# Side-chain replacements in a nanobody against an Alistipes acetyltransferase

An exposed β-strand poses a double chemical problem: its backbone offers hydrogen bonds that water can also supply, while its side chains mix oily surface with charge. The site on this GNAT-family acetyltransferase from Alistipes included such a strand, beside a patch of phenylalanine and methionine. The binder was a 125-residue nanobody. All structures and outcomes here came from computation, and none from measurement.

Target sequence: MVRQEALPAAEIYVIRDSGNGFAAFAGIGADRLEMLFVAPSARGKGLGRELVEHVAVHCGVRRVDVNEQNAQAAGFYARMGFRIVSRDALDPSGRPYPILHLER

Starting nanobody: EVQLLESGGGLVQPGGSLRLSCAASGRTSNIPLMGWFRQAPGKGREFVATITVEYGATYYGDSVKGRFTISRDNSKNTAYLQMNSLRAEDTAVYYCAAVRLTSSSYYLSKSYYYWGQGTQVTVSS

Predicted structure:
Amino acid sequence: MVRQEALPAAEIYVIRDSGNGFAAFAGIGADRLEMLFVAPSARGKGLGRELVEHVAVHCGVRRVDVNEQNAQAAGFYARMGFRIVSRDALDPSGRPYPILHLER
Amino acid sequence: EVQLLESGGGLVQPGGSLRLSCAASGRTSNIPLMGWFRQAPGKGREFVATITVEYGATYYGDSVKGRFTISRDNSKNTAYLQMNSLRAEDTAVYYCAAVRLTSSSYYLSKSYYYWGQGTQVTVSS
């Protein structure tokens, strides 16, 4: 039997909209939240929170990285129970955009 | 069904650039996400980049942030990956991927991928 794929950063959980698209999605890899998107028309309805809680509870996701300068995203994850565990002064490309490493 | 066709791979010197294209055909109305993954010899498939088809929001793997740019053609089901400042460790088969929405997933569900056949990128002097 050929394995479909290793558990990569490409697992996607989707909340559908009422049409032919999606309202929100979360992308995960191992125990890290890699992507979180909420469509502009669906914002303010708690979908980001719902996705994060789903993958944390059911998929074992406990880590997320956020740019230190993105205070809105950092605040969102703090409200979701993530806490800063470390900080890199440079981003993965070596640029001076500090990264906060959060865990819950 | 959806079919994905990659193009633009090849041999390039370190520090060089390549632009990959991925054209989606078939039943393309239910593709909210297109993206790229890569697989180097002896390694698992690694996330490279994704773009939301309708909204243009982009996401990148850590190893390519700042060097690669994903984009799309507004009038077509085509995603592009502009790869700059290429390094030997970028050598891999690059796969286009698209996320499929199913009619049975009304609220929250795990999605399935469609995959292209891959295009080889080799970064070597």

Numbering is sequential along each chain and follows no antibody scheme. In the starting model, the binder's CDR3 loop paired with the backbone of target Ile12, Val14 and Arg16. CDR1 and CDR2 covered target Phe22, Phe25, Met35 and Phe37. Each mutant was made from the best design so far, initially this one.

## L33Y + K110Y

The first mutant modeled was L33Y + K110Y, and it appeared to impair binding severely. Binder Leu33 in CDR1 had rested against target Ile12 and Phe25. Binder Lys110 in CDR3 had lain along target Glu11 and Tyr13, forming a salt bridge with the glutamate. The mutant could not be placed reliably on the target. Crowding at position 33 or the loss of the charge pair could have been responsible, and the starting design was retained.

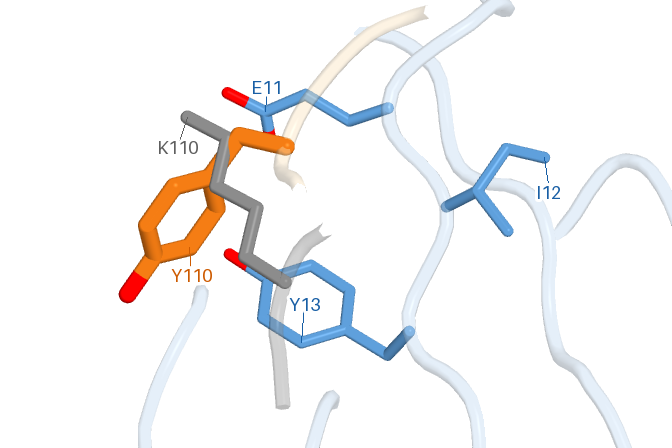
K110Y laid onto the earlier pose near target Glu11, Ile12 and Tyr13, with the old side chain gray, the new one orange and target residues blue. Each close-up shows one of several predicted models, with close polar atoms joined by dashes; the description keeps to bonds found in a majority of the models.

## Y106T

When Y106T went into the binder, predicted affinity rose. This CDR3 position only grazed target Arg16, whether as tyrosine or threonine, so its own contacts did not explain the gain. Elsewhere, binder Leu33, Phe47 and Tyr59 picked up target Met35, Glu34 and Leu36, respectively, while binder Thr52 left target Phe22. The smaller side chain may have acted indirectly. Y106T was carried forward.

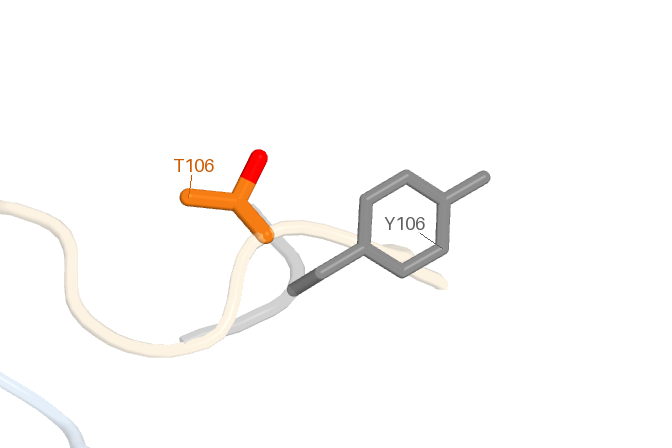
Y106T, with no target residue close enough to be drawn.

## L33T + L101F + S111E

The predicted consequence of L33T + L101F + S111E was greatly weakened binding. Binder Leu33 had contacted target Phe25 and Met35, binder Leu101 had met target Val14, Arg16 and Phe22, and binder Ser111 had paired with the backbone of target Ile12. No dependable pose emerged afterward. Reshaping both leucines while adding a charge may have spoiled the hydrophobic fit, and none of the replacements was kept.

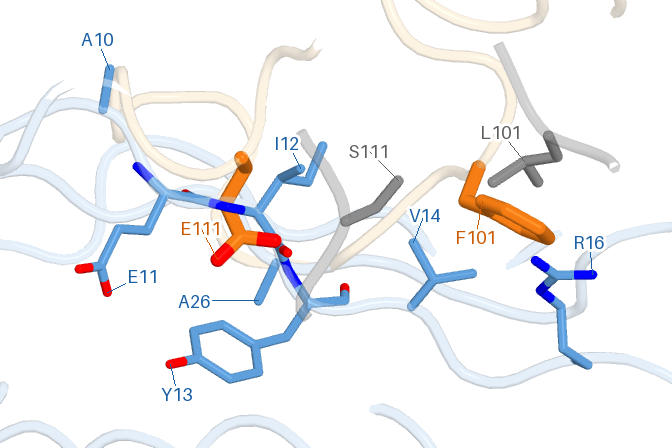
L101F and S111E laid onto the earlier pose, near target Ile12, Val14 and Arg16.

## T102S + S103P + S109R

Next to the best design so far, T102S + S103P + S109R was predicted to bind worse. Binder positions 102 and 109 kept their backbone hydrogen bonds to target Arg16 and Val14. Binder Ser103, however, had hydrogen-bonded to target Asn20, whereas proline only brushed that residue and target Arg16. Proline cannot donate a hydrogen bond and restricts the backbone, which offered one possible explanation. The mutant was dropped.

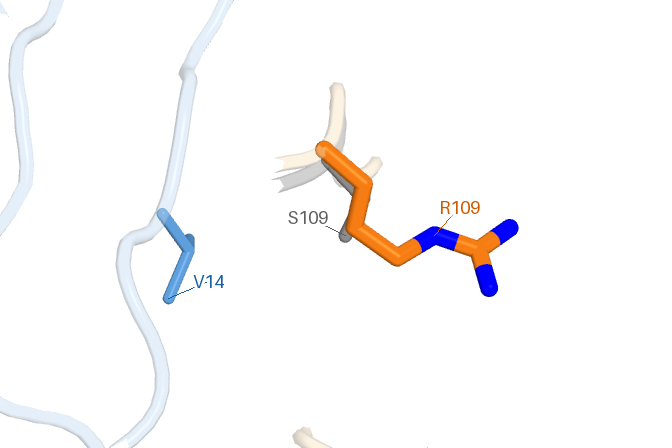
S109R beside target Val14.

## Y113G

Y113G yielded a binder expected to grip the target far less firmly. Binder Tyr113, late in CDR3, had covered target Ala10 and Ile12, while glycine made no lasting contact. The pose shifted, and binder Phe47 moved from target Glu34 to target Pro8 and Ala9. This lone replacement suggested that the ring helped seat the nanobody, although glycine's flexibility may have added to the cost. Tyrosine stayed.

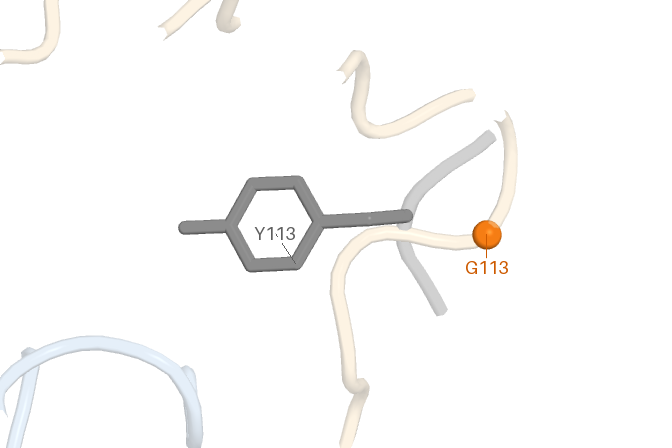
Y113G, with the old binder laid onto the new pose and no target residue near enough to be drawn.

## A57P + S104V + S111G

For the binder carrying A57P + S104V + S111G, modeled association was disfavored relative to the best design so far. Binder Ala57 in CDR2 had touched target Phe37, but proline met target Gly21 in a shifted pose. Binder Val104 skimmed target Arg16 as serine had, and binder Gly111 kept the backbone pairing with target Ile12. Framework contacts with target Leu7 and Ala10 disappeared. Proline and glycine both alter backbone preferences, which may have caused the shift. The set was discarded.

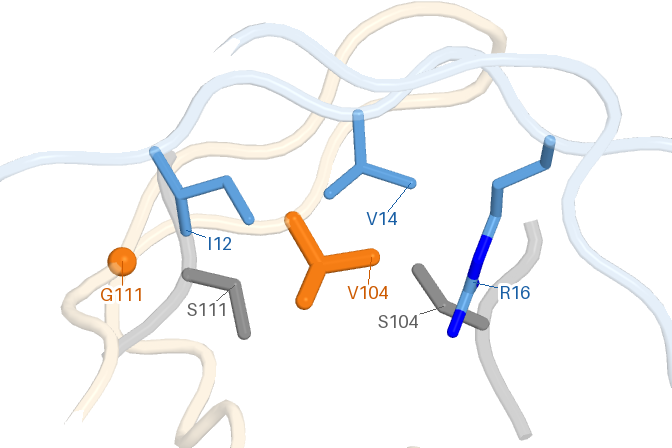
S111G and S104V with target Ile12, Val14 and Arg16.

## S111E + Y113A

Modeled together, S111E + Y113A appeared to impair binding. Binder Glu111 kept the backbone bond to target Ile12, and added packing against target Val14 and a salt bridge to target Arg16. Binder Ala113 scarcely reached target Ala10 and no longer covered target Ile12. The salt bridge from binder Asp62 to target Arg32 also went. The glutamate's new contacts apparently did not make up for the missing ring, and neither replacement was kept.

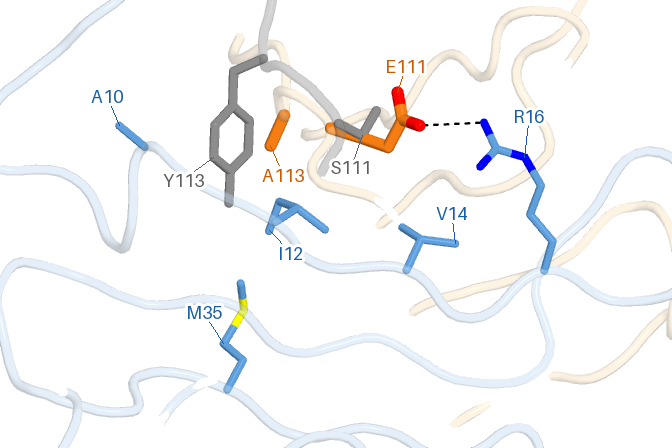
S111E and Y113A among target Ala10, Ile12, Val14, Arg16 and Met35.

## P32I + S111V

With P32I + S111V in the binder, computed affinity rose. Binder Ile32 in CDR1 contacted target Phe22, as proline had. Binder Val111 preserved serine's backbone bond and additionally nestled against target Ile12 and Val14. Valine favors strand geometry and suits such aliphatic neighbors, making it a plausible contributor, though it was never tested alone. Binder Leu33 lost target Met35, and binder Asp62 lost its bridge to target Arg32. Both replacements were carried forward with Y106T.

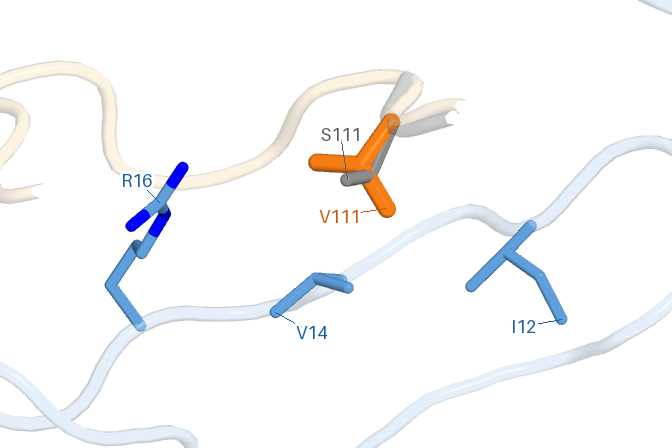
S111V with target Ile12, Val14 and Arg16.

## Y112V

The computed consequence of Y112V was much weaker binding. Neither tyrosine nor valine at this CDR3 position touched the target consistently, and the only contact lost elsewhere was between binder Asp62 and target Asp65. The contacts did not explain so large an effect. Tyrosine was retained.

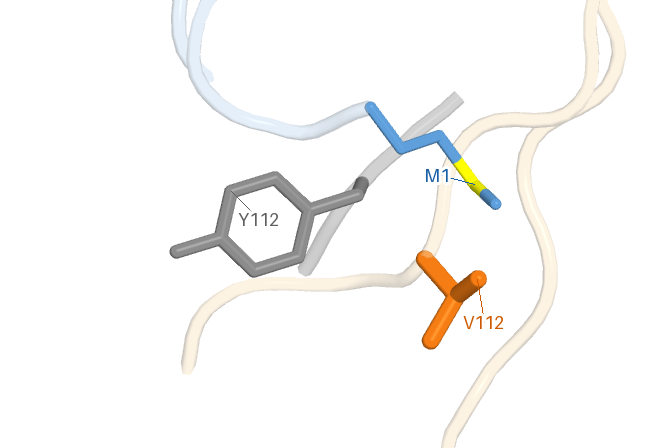
Y112V near target Met1, with the old binder laid onto the new pose.

## Y55R + Y107F

Beside the best design so far, Y55R + Y107F was predicted to bind far worse. Binder Tyr55 in CDR2 had spread across target Phe22, Phe37, Ala39 and Pro40. Binder Tyr107 in CDR3 had leaned on target Ile15 and hydrogen-bonded to target Glu50. The mutant had no trustworthy pose. Arginine would bring charge to a nonpolar patch, and phenylalanine lacks a hydroxyl for the glutamate, so either could have hurt. Both were rejected.

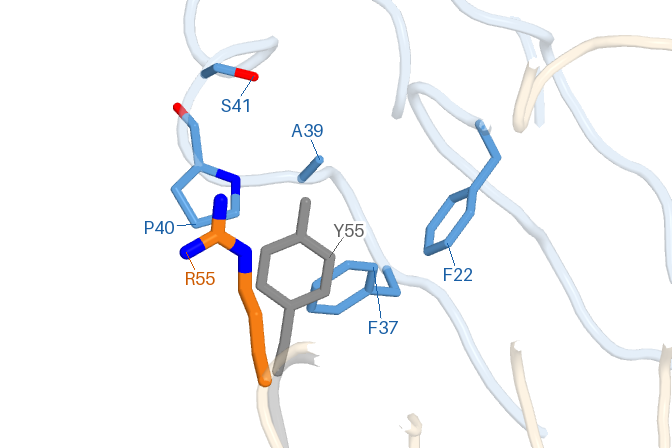
Y55R laid onto the earlier pose, near target Phe22, Phe37, Ala39 and Pro40.

## I32P + S109E + Y112K

I32P + S109E + Y112K gave a binder expected to grip about as firmly as the best design so far. Restored binder Pro32 still met target Phe22. Binder Glu109 kept its backbone bond to target Val14 and gained a salt bridge to target Arg16, while binder Lys112, like tyrosine, had no persistent partner. Gains and losses may have canceled, but tyrosine at 112 was evidently dispensable in this combination. The mutant was not adopted.

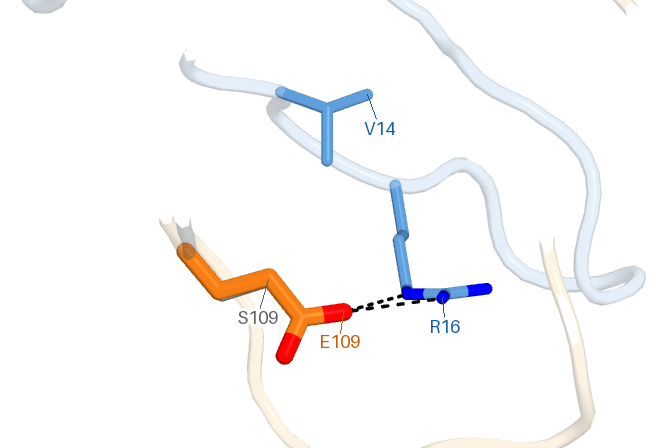
S109E with target Val14 and Arg16.

## Y55L + Y113R

For the Y55L + Y113R mutant, predicted association was strongly disfavored. Binder Tyr55 had covered the patch around target Phe22 and Phe37, and binder Tyr113 had covered target Ala10 and Ile12. No reliable arrangement of the complex remained. Leucine offers less flat surface than tyrosine, and arginine seemed a poor match for aliphatic partners, but their effects could not be separated. Both tyrosines stayed.

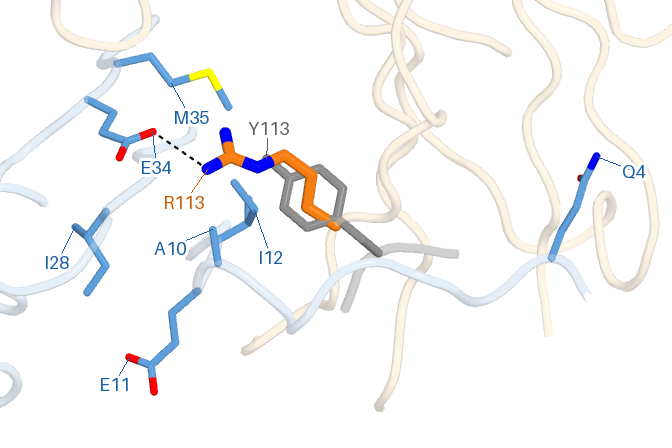
Y113R near target Ala10, Glu11, Ile12, Glu34 and Met35.

## Y59R + S104T

In the model, Y59R + S104T appeared to impair binding greatly. Binder Tyr59 in CDR2 had lain against target Met35 and Leu36 and hydrogen-bonded to the latter's backbone. Arginine still touched target Met35 but bonded to the backbone of target Glu34, and the pose moved. Binder Thr104 lost serine's contact with target Arg16. A flexible cation may have substituted poorly for the ring, though the threonine could also have contributed. Neither was kept.

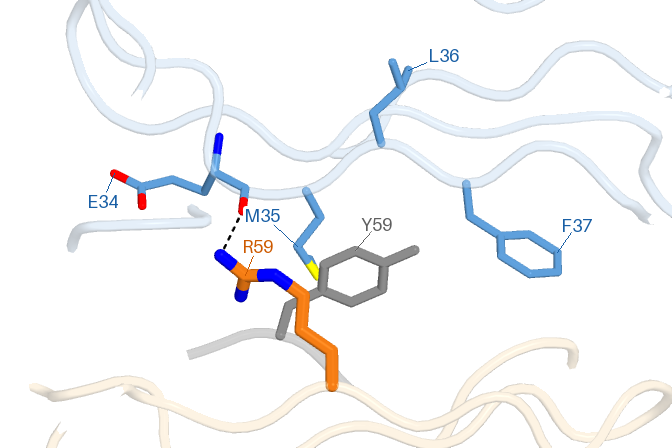
Y59R with target Glu34, Met35, Leu36 and Phe37.

## Y59R + Y113H + Y114G

When Y59R + Y113H + Y114G was introduced, predicted affinity fell sharply. Binder Tyr59 had engaged target Met35 and Leu36, binder Tyr113 had engaged target Ala10 and Ile12, and binder Tyr114 had made no stable contact. The mutant's placement was too uncertain to assign new contacts. More polar side chains at both packing sites, or a loop loosened by glycine, might have been the cause. The mutant was set aside.

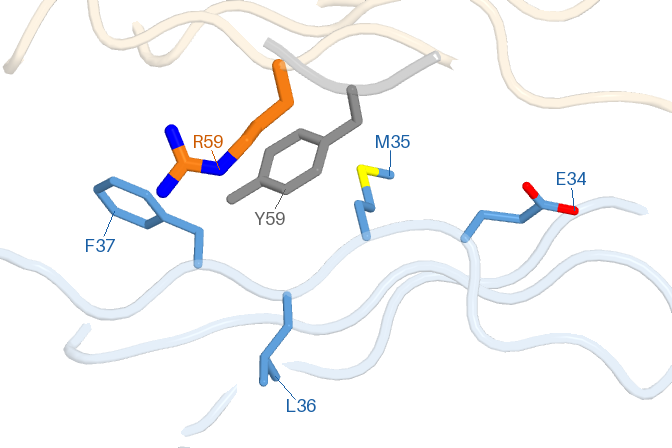
Y59R alongside target Glu34, Met35, Leu36 and Phe37.

## T52V + S109V + Y113W

The predicted consequence of T52V + S109V + Y113W was strengthened binding. Binder Val52 in CDR2 kept threonine's contact with target Phe25 and also reached target Phe37. Binder Val109 maintained the backbone pairing with target Val14. Binder Trp113 still covered target Ala10 and Ile12, and added a hydrogen bond to the alanine's backbone. Elsewhere, binder Leu33 regained target Ile12 and binder Asp62 regained its bridge to target Arg32, while packing against target Glu34, Leu36 and Asp65 was lost.

Exchanging a hydroxyl for a methyl plausibly suited the phenylalanines, and an indole supplies both broad surface and a hydrogen-bond donor. No replacement could be credited alone, and all three were carried forward.

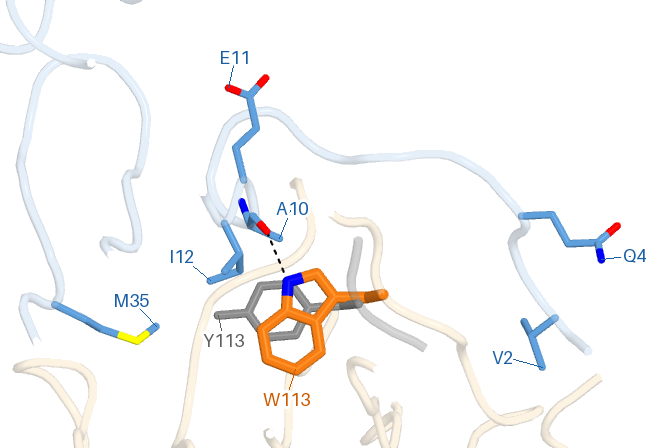
Y113W near target Ala10, Glu11, Ile12 and Met35.

## T50W

Compared with the best design so far, T50W was computed to bind worse. Binder Thr50 in CDR2 had touched target Met35, and tryptophan reached target Phe25 as well. However, binder Leu33 lost target Ile12, and binder Tyr59 lost both its packing against target Met35 and its bond to target Leu36. The bulky indole seemed to gain surface at its neighbors' expense, so threonine stayed.

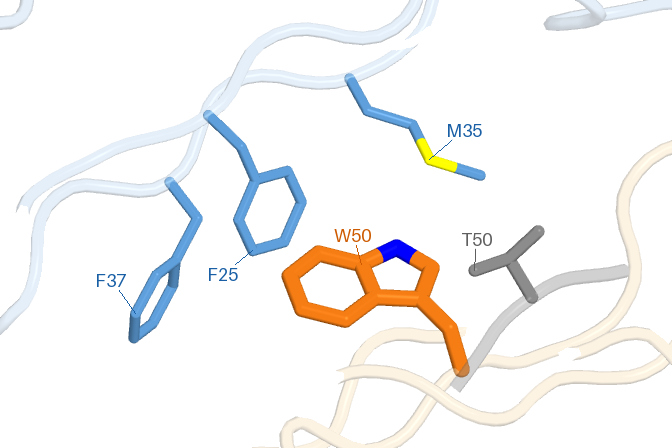
T50W with target Phe25, Met35 and Phe37.

## Y107F + V109A + W113F

Y107F + V109A + W113F produced a binder predicted to hold the target much less firmly. Binder Tyr107 and Trp113 had hydrogen-bonded to target Glu50 and the backbone of target Ala10, respectively, while binder Val109 had paired with target Val14. No convincing pose was found afterward. A phenylalanine side chain can make neither of the first two bonds, and alanine favors strands less than valine, so several losses may have accumulated. None was adopted.

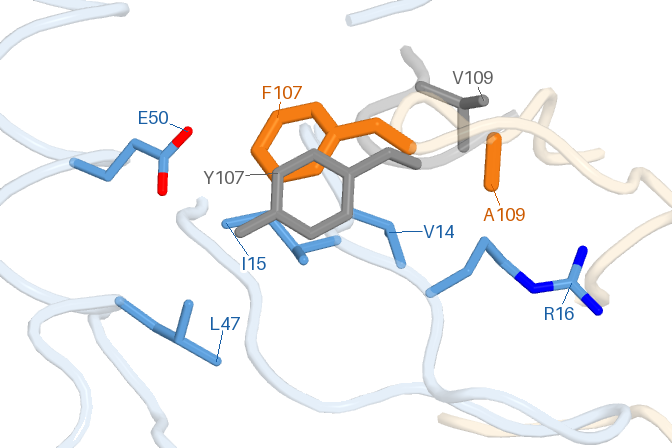
Y107F and V109A with target Val14, Ile15, Arg16, Leu47 and Glu50.

## Y59F

For the binder carrying Y59F, modeled association was about on par with the best design so far. Without the hydroxyl, binder Phe59 lost the bond to the backbone of target Leu36, but it kept target Met35 and added target Phe25 and Phe37. Either that bond contributed little or the extra packing offset its loss. Tyrosine was retained.

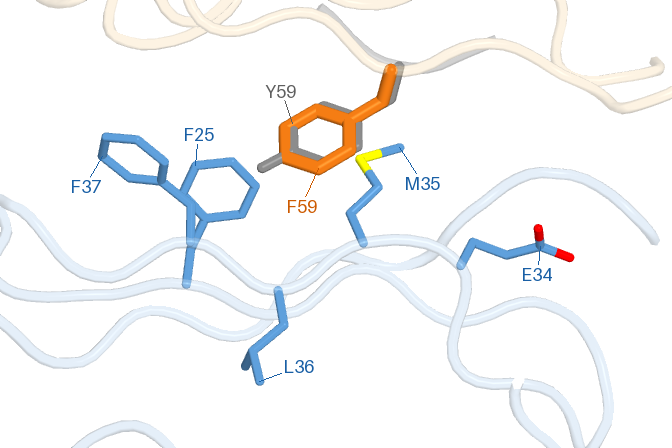
Y59F among target Phe25, Met35, Leu36 and Phe37.

## L101V + S104A

As modeled, L101V + S104A appeared to leave binding essentially unaffected. Binder Val101 kept leucine's contact with target Val14 but exchanged target Gly21 and Phe22 for target Arg16. Binder Ala104 stopped packing against that arginine yet preserved its backbone hydrogen bond to it. These CDR3 positions seemed to tolerate being trimmed together, but the mutant was not carried forward.

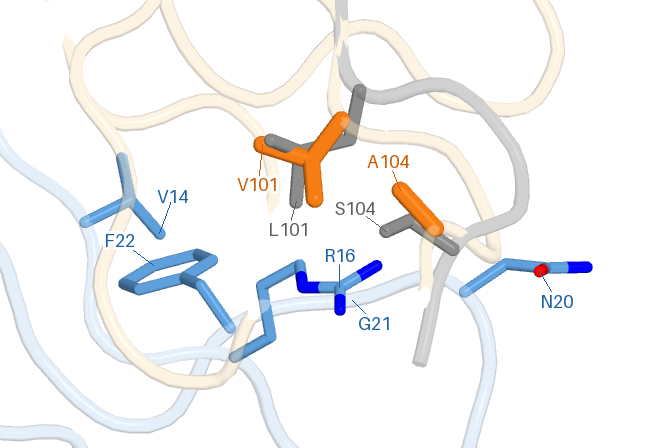
L101V and S104A with target Val14, Arg16, Asn20, Gly21 and Phe22.

## The resulting design

The best design overall carried P32I + T52V + Y106T + S109V + S111V + Y113W. It was predicted to bind far better than the starting nanobody, and its interface was modeled with confidence.

Final nanobody: EVQLLESGGGLVQPGGSLRLSCAASGRTSNIILMGWFRQAPGKGREFVATIVVEYGATYYGDSVKGRFTISRDNSKNTAYLQMNSLRAEDTAVYYCAAVRLTSSSTYLVKVYWYWGQGTQVTVSS

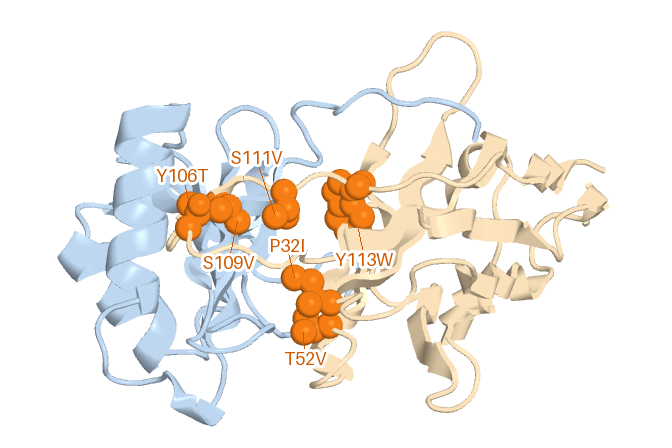
The whole final complex, with the target pale blue, the binder pale orange and side chains that differ from the start as orange spheres.

## What this target wants from a binder

The predictions favored a CDR3 whose backbone at positions 107, 109 and 111 paired with target Arg16, Val14 and Ile12. Valines at binder 109 and 111 belonged to improved combinations, as did tryptophan at 113, where a large aromatic covered target Ala10 and Ile12. The favored designs also kept binder Tyr107 against target Glu50 and binder Lys110 against target Glu11, although neither was tested alone.

Over target Phe22, Phe25, Met35 and Phe37, the predictions favored closely fitted, mostly nonpolar side chains: binder Ile32, Leu33 and Val52, a small residue at 50, tyrosine at 55, and either tyrosine or phenylalanine at 59. At the periphery, threonine was preferred to tyrosine at binder 106.

The clearest binder replacements to avoid were glycine at 113, tryptophan at 50 and valine at 112. Combinations that put arginine at 55, 59 or 113, replaced Leu33 or removed the hydroxyl of Tyr107 also fared badly. Mutants with a new salt bridge to target Arg16 brought no net predicted gain, and the favored route combined intact backbone pairing with added packing that did not displace neighboring contacts.